# Design review: a nanobody against a phage tail terminator

The starting design was a nanobody modelled against the tail terminator of an unclassified Caudoviricetes phage. All structures and binding effects here are computed predictions, and they may be mistaken.

Target sequence: MANVGELLDWWTVPGARWGVRNVDFKVELKRDGAASPLLLEGYSEEDIRAFDGGDWQFVILRVVPVDRDLTDLVSAERFLRGVDWGDLPQGRIDREDVTDAQAKDLALDSVRALRNFGVSVETERDSAFSVQSMSAPF

Starting nanobody, numbered sequentially rather than by an antibody scheme: QVQLAESGGGLVQPGGSLRLSCSASGGKFRRLVMGWYRQAPGKQRELVASIRMPPGEYTNYADSVKGRFTISRDNVEKRVYLEMNNLKPEDTAVYYCNAERRGVDYWGQGTQVTVSS

Modelled complex:
């Protein structure tokens, strides 16, 4: 039986990609063998047939900030289950899709954890420029 | 190509509640960041609340509404809601549903919320 949480892939993301300074991130992709589109909302019959046919799967994302030696800052690790991965009918989901979506969200959440431990981490949101883009007049 | 339609606005007394609804069509709903913005007369449009893609569905709120407003999404029916409680006169504005994917924003036509005694 394939193990839930089996490591399928991993990569690093420079903090600068997401406007984060002083840390980078490791993203791990793990098998989510317990998840099913029949038990979750928002999947069409076509999605379910493709899942049963093996075209796509669920994965678990682990995102953790890392130091310059790529050592995990484990206290700030974050997990997200049930992430779409592979050839869904509405389009493929792969590393690039996940990186700037769910992985980015987890990374920014992990930054809050680092600050709670007193680690000096800066984001573009801490600068005057990041706030103004959401308030632009119409 | 994403089209959004708001409903649920109206006139309400201070301290009252309203629930705004937004229906989305076109595009891939599960891949959209959804949100509510508002614009009062003479002011800039401002973020009220946002909710990220499933499964995380991370939420963000303006400080002025935190604890009083709740955003949620229904990925089956392709709807987004804003539950507004303990409404105040300063919440009076046109409320706009927003959808965002990869930097492209889509907007509804807006629904008026008026909080007045």
């Amino acid at each position: 039986m394939a193990n839930v949480g089996e490591l399928l892939d991993w990569w690093t993301v420079p903090g600068a990609r997401w406007g984060v300074r002083n840390v980078d991130f490791k993203v791990e992709l793990k098998r989510d063998g317990a998840a099913s589109p029949l038990l979750l909302e928002g999947y069409s019959e076509e999605d379910i047939r493709a899942f049963d046919g093996g075209d796509w799967q669920f994965v678990i994302l682990r995102v953790v900030p890392v130091d310059r030696d790529l050592t995990d800052l484990v206290s700030a690790e974050r997990f997200l289950r049930g992430v779409d991965w592979g050839d869904l009918p509405q389009g493929r989901i792969d590393r690039e899709d996940v990186t700037d979506a769910q992985a980015k969200d987890l990374a920014l959440d992990s930054v809050r954890a680092l600050r709670n431990f007193g680690v000096s981490v800066e984001t573009e949101r801490d600068s005057a420029f990041s706030v103004q883009s959401m308030s632009a007049p119409f | 190509q994403v089209q959004l339609a708001e409903s649920g606005g109206g006139l309400v007394q201070p301290g009252g509640s309203l629930r705004l609804s937004c229906s989305a069509s076109g595009g891939k709903f599960r891949r959209l960041v959804m949100g509510w913005y508002r614009q009062a007369p003479g002011k800039q449009r401002e973020l009220v609340a946002s909710i990220r893609m499933p499964p995380g569905e991370y939420t963000n709120y303006a400080d002025s509404v935190k604890g009083r407003f709740t955003i949620s999404r229904d990925n089956v029916e392709k709807r987004v809601y804003l539950e507004m409680n303990n409404l105040k006169p300063e919440d009076t504005a046109v409320y706009y549903c927003n959808a965002e994917r990869r930097g492209v924003d889509y907007w509804g036509q807006g629904t008026q919320v008026t909080v007045s005694s």

In CDR1, Lys28 lay against target Gln90, Arg30 reached target Tyr43 and Asp84, and Arg31 met target Gly91 and Ile93. In CDR2, Arg52, Met53 and Pro54 lined a target helix around Ala101, Gln102 and Asp105, while Pro55 rested on a neighboring strand. CDR3 and the framework added further contacts.

## Round 1: Y58D and R102N

Tyr58 in CDR2 had no consistent target contact, while Arg102 in CDR3 formed a salt bridge with target Asp97. Replacing both was predicted to be beneficial, and this became the working design. Asp58 remained unengaged, and Asn102 only grazed target Asp97 and Asp100. The pose shifted, giving CDR1 new contacts with target Gly42, Gln90 and Gly91. That reseating may explain the gain, though neither change can be credited alone.

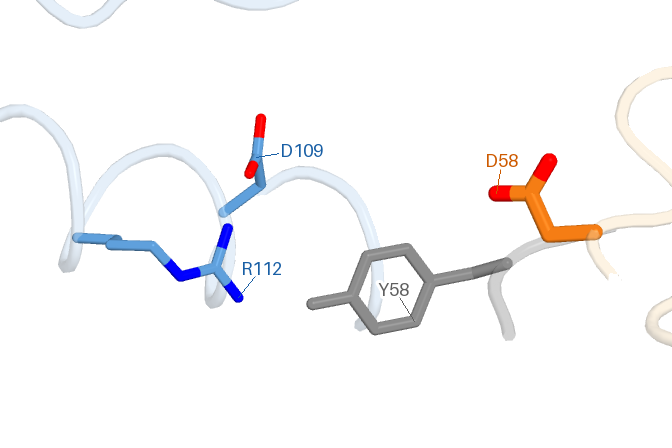
Y58D near target Asp109 and Arg112, with the old side chain gray, the new one orange and target residues blue. The close-ups each come from a single predicted structure, whose polar contacts are dashed; some don't hold up in repeat predictions, and the text doesn't count them.

## Round 2: R31I and L32K

In CDR1, Arg31 now touched target Ile93 and held Asp97 by a salt bridge and a hydrogen bond to its backbone; Leu32 had no lasting contact. The variant was predicted to bind far worse, and no reliable pose emerged. Branched isoleucine may have fitted poorly, or lysine may have disturbed the loop.

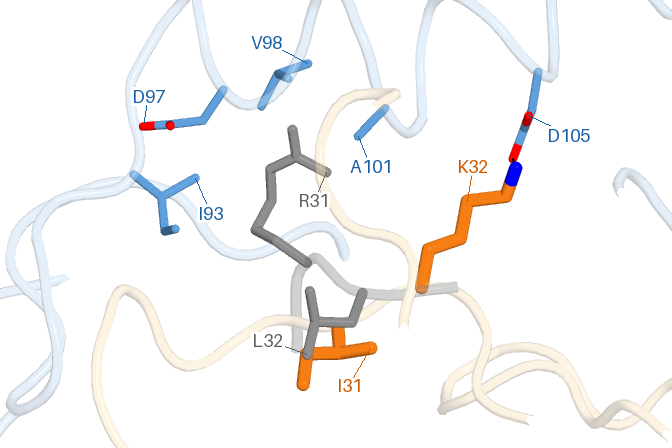
R31I and L32K with target Ile93, Asp97, Val98, Ala101 and Asp105.

## Round 3: F29Y

Phe29 in CDR1 hydrogen-bonded to target Gln90 through its backbone. Tyrosine was predicted to be roughly neutral and was not kept. Tyr29 only brushed Gln90, and binder Lys28 lost its contact with target Gly91. The added hydroxyl apparently offered nothing useful.

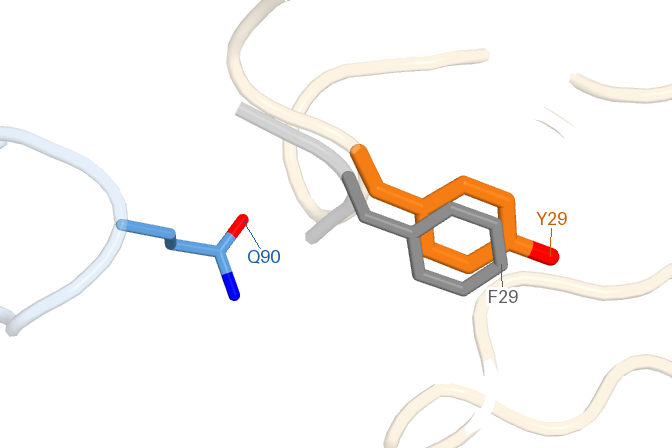
F29Y beside target Gln90.

## Round 4: R30Y

Arg30 in CDR1 hydrogen-bonded to target Tyr43 and the Gly42 backbone, packed against Tyr43 and Gln90, and formed a salt bridge with Asp84. With tyrosine, predicted affinity fell sharply. The model could not place the nanobody confidently, probably because a rigid, neutral ring cannot reproduce arginine's charge and hydrogen bonding.

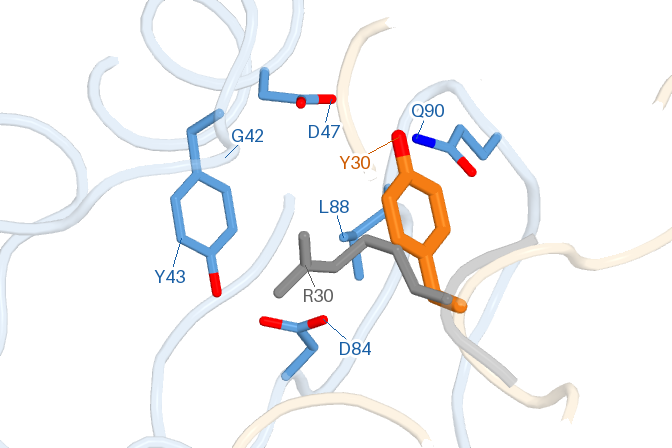
R30Y, overlaid on the earlier pose, near target Tyr43, Asp84 and Gln90.

## Round 5: R52P and M53F

In CDR2, Arg52 paired with target Asp105, and Met53 lay against target Ala101 and Gln102. The double change was computed to be highly unfavorable and left the pose uncertain. Proline removed the charge and may have strained the backbone, while phenylalanine may have crowded the helix.

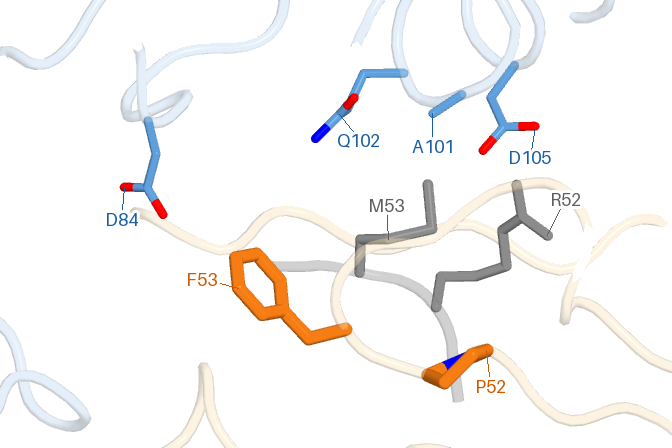
R52P and M53F with target Asp84, Ala101, Gln102 and Asp105.

## Round 6: P55R and D105Q

Pro55 in CDR2 rested on target Leu80, Gly82 and Val83; the binder's own Asp105, in CDR3, had no stable contact. The pair was predicted to diminish binding greatly, with no dependable pose. A long, charged arginine plausibly suited that nonpolar patch poorly, although its effect was not isolated.

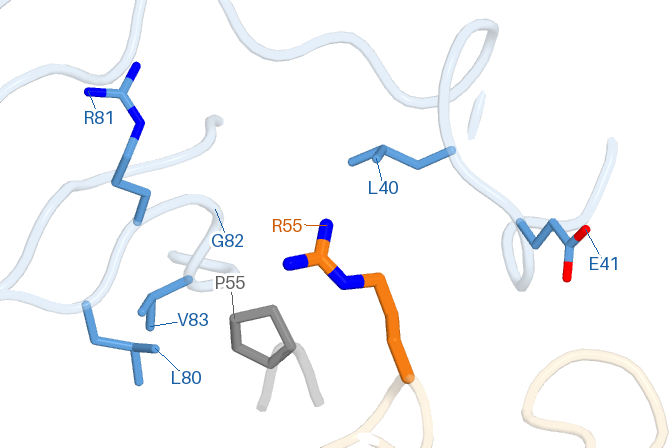
P55R, overlaid on the earlier pose, near target Leu80, Gly82 and Val83.

## Round 7: R30H

Histidine replaced Arg30, the binder's link to target Gly42, Tyr43, Asp84 and Gln90. This was predicted to be strongly deleterious, and the pose was unresolved. Shorter and mostly uncharged, histidine probably could not sustain the Asp84 salt bridge.

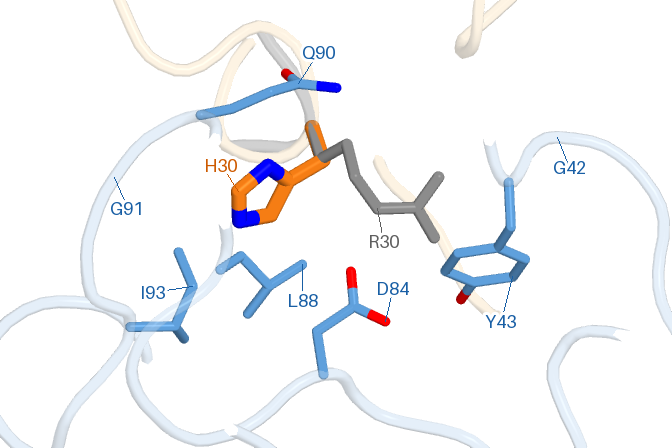
R30H, overlaid on the earlier pose, near target Tyr43, Asp84 and Gln90.

## Round 8: D105W

The binder's Asp105, which had no regular partner on the target, became tryptophan. The variant was predicted to bind worse. Trp105 found no partner either, so the contacts did not explain the loss.

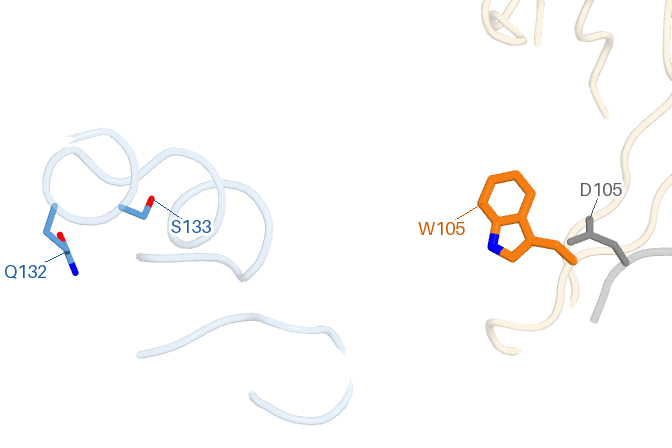
Binder D105W with target Gln132 and Ser133.

## Round 9: R31A

Alanine replaced binder Arg31, which packed against target Ile93 and was bonded to Asp97. The change was predicted to boost binding greatly and was carried into the working design. Ala31 only skimmed Ile93, and the pose shifted. In the resulting complex, binder Lys28 and Arg101 formed salt bridges with target Asp97. Removing bulk may have let the loops settle better, with these residues supplying the charge. Round 2's loss was therefore unlikely to reflect the missing arginine alone.

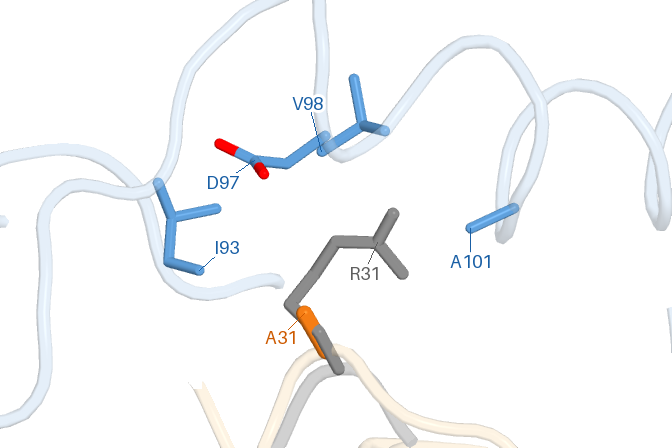
R31A with target Ile93, Asp97, Val98 and Ala101.

## Round 10: R30I and R101Y

Arg30 had retained its network and added a backbone hydrogen bond to target Gln90, while Arg101 in CDR3 paired with target Asp97. Predicted affinity dropped steeply when both were replaced, and no credible pose remained. Neither new side chain could form a salt bridge. Given the earlier results, losing Arg30 may have been enough.

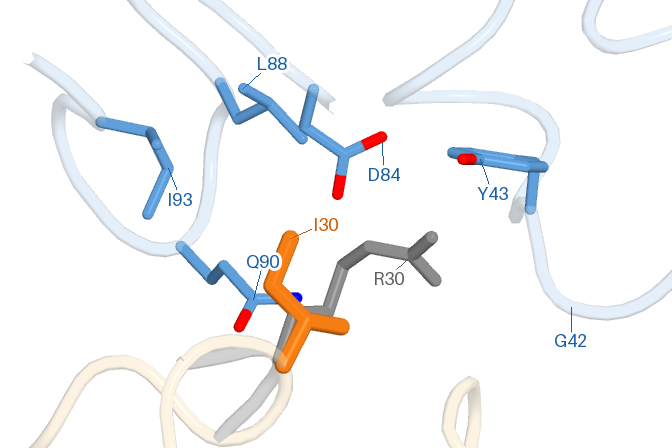
R30I, overlaid on the earlier pose, near target Tyr43, Asp84 and Gln90.

## Round 11: G27K and R52M

Gly27 in CDR1 lightly touched target Gln90, and Arg52 held target Asp105. The variant was predicted to bind much worse and could not be placed reliably. Methionine kept much of arginine's length without its charge, a likely cause, though replacing flexible glycine may also have mattered.

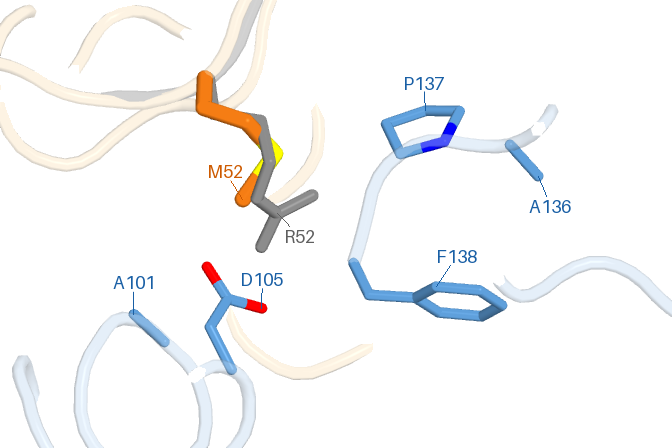
R52M, overlaid on the earlier pose, near target Ala101, Asp105 and Phe138.

## Round 12: R52V

Binder Arg52, the partner of target Asp105, was changed alone to valine. This was computed to be very unfavorable, and the model settled on no clear pose. All the replacements tried here removed the positive charge, suggesting that the salt bridge anchored CDR2.

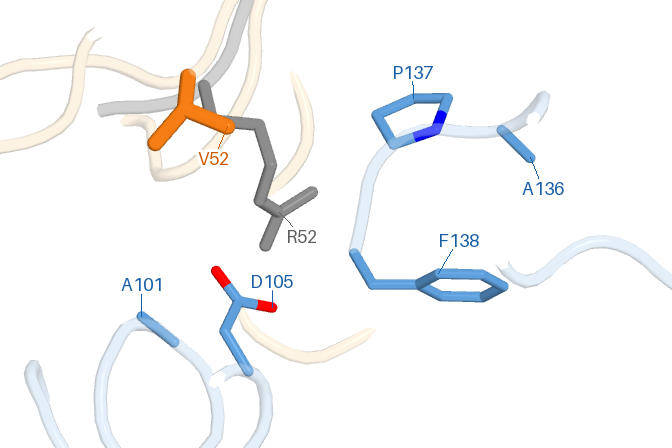
R52V, overlaid on the earlier pose, near target Ala101, Asp105 and Phe138.

## Round 13: N102Y

Asn102 in CDR3 made only glancing contact with target Glu96, Asp97 and Asp100. Tyrosine was predicted to diminish binding. Yet it packed against those residues and hydrogen-bonded to the backbone of Glu96 and Asp97. The contacts did not account for the result, though covering acidic groups with a ring may have cost them favorable hydration.

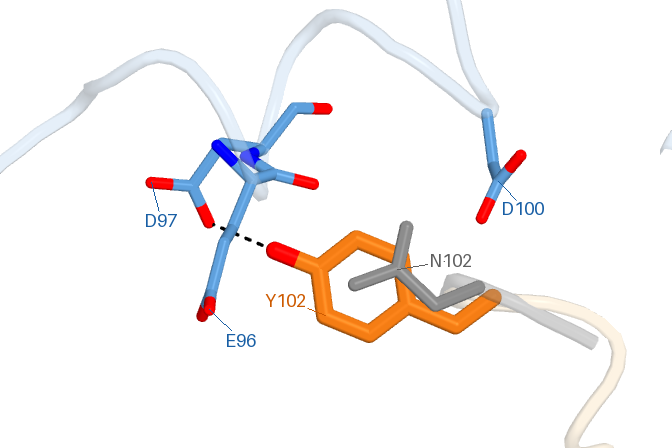
N102Y with target Glu96, Asp97 and Asp100.

## Round 14: F29Q and V33S

In CDR1, Phe29 made its backbone hydrogen bond to target Gln90, and Val33 had no persistent contact. Together the changes were predicted to be severely deleterious, leaving no trustworthy pose. Glutamine could have kept a backbone bond, so the loss of hydrophobic support within the nanobody is a plausible cause.

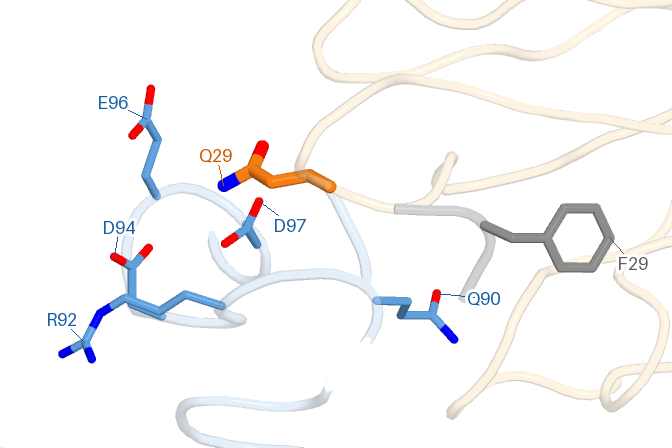
F29Q, overlaid on the earlier pose, near target Gln90, Arg92 and Asp94.

## Round 15: K28L and N102K

Lys28 in CDR1 packed against target Arg92, hydrogen-bonded to its backbone and paired with Asp97; binder Asn102 skirted the acidic helix. Predicted affinity fell. In a shifted pose, Leu28 lay against target Gln90, Gly91 and Ile93, and Lys102 took up a salt bridge with Asp97. Binder Lys78 gained a hydrogen bond to target Gln90, but binder Arg30 and Val76 lost their packing against target Gln90 and Ser44, respectively. Moving the charge from CDR1 to CDR3 apparently did not compensate.

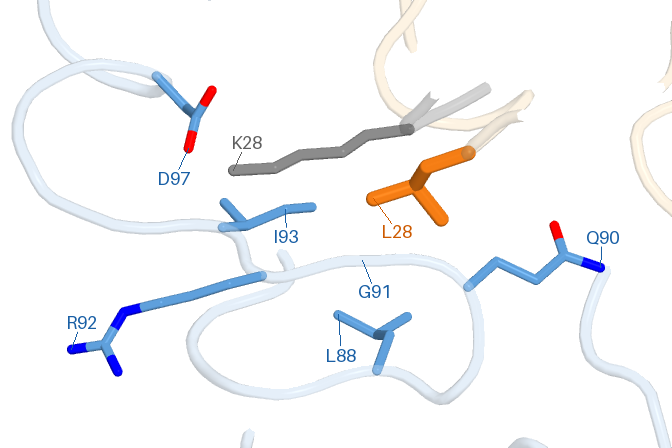
K28L with target Gln90, Gly91, Arg92, Ile93 and Asp97.

## The final design

The best design was that of round 9, carrying Y58D, R31A and R102N. It was predicted to bind far better than the start, with moderate confidence in the interface.

Final sequence: QVQLAESGGGLVQPGGSLRLSCSASGGKFRALVMGWYRQAPGKQRELVASIRMPPGEDTNYADSVKGRFTISRDNVEKRVYLEMNNLKPEDTAVYYCNAERNGVDYWGQGTQVTVSS

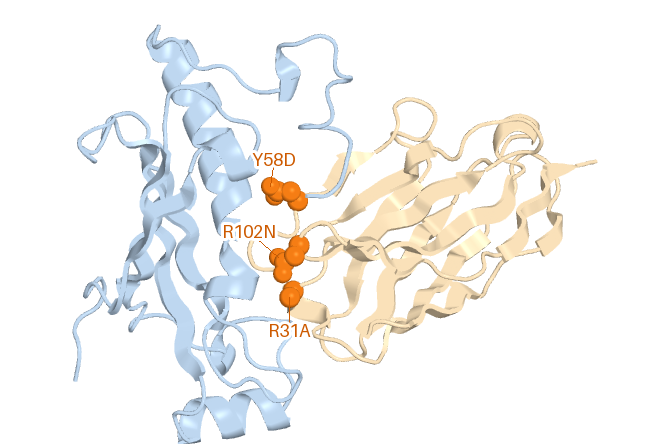
The final complex, with the target pale blue, the binder pale orange and side chains that differ from the start as orange spheres.

## What this target wants

The predictions favor positive side chains placed against the target's aspartates. Binder Arg30, facing Asp84, and Arg52, facing Asp105, had the clearest support. Lys28 and Arg101 served target Asp97, though neither was changed alone. Around them, binder Met53 and Pro54 fitted the helix, Pro55 covered the nonpolar strand patch, and framework Val76 rested on target Gly42 through Ser44.

The predictions also favor a small residue at binder position 31, an aromatic at 29 and a modest polar residue at 102. They argue against neutral replacements at 30 or 52 and bulky aromatics at 102 or 105. Extra contacts did not guarantee better predicted binding: the largest gain came from trimming a side chain that had looked well engaged.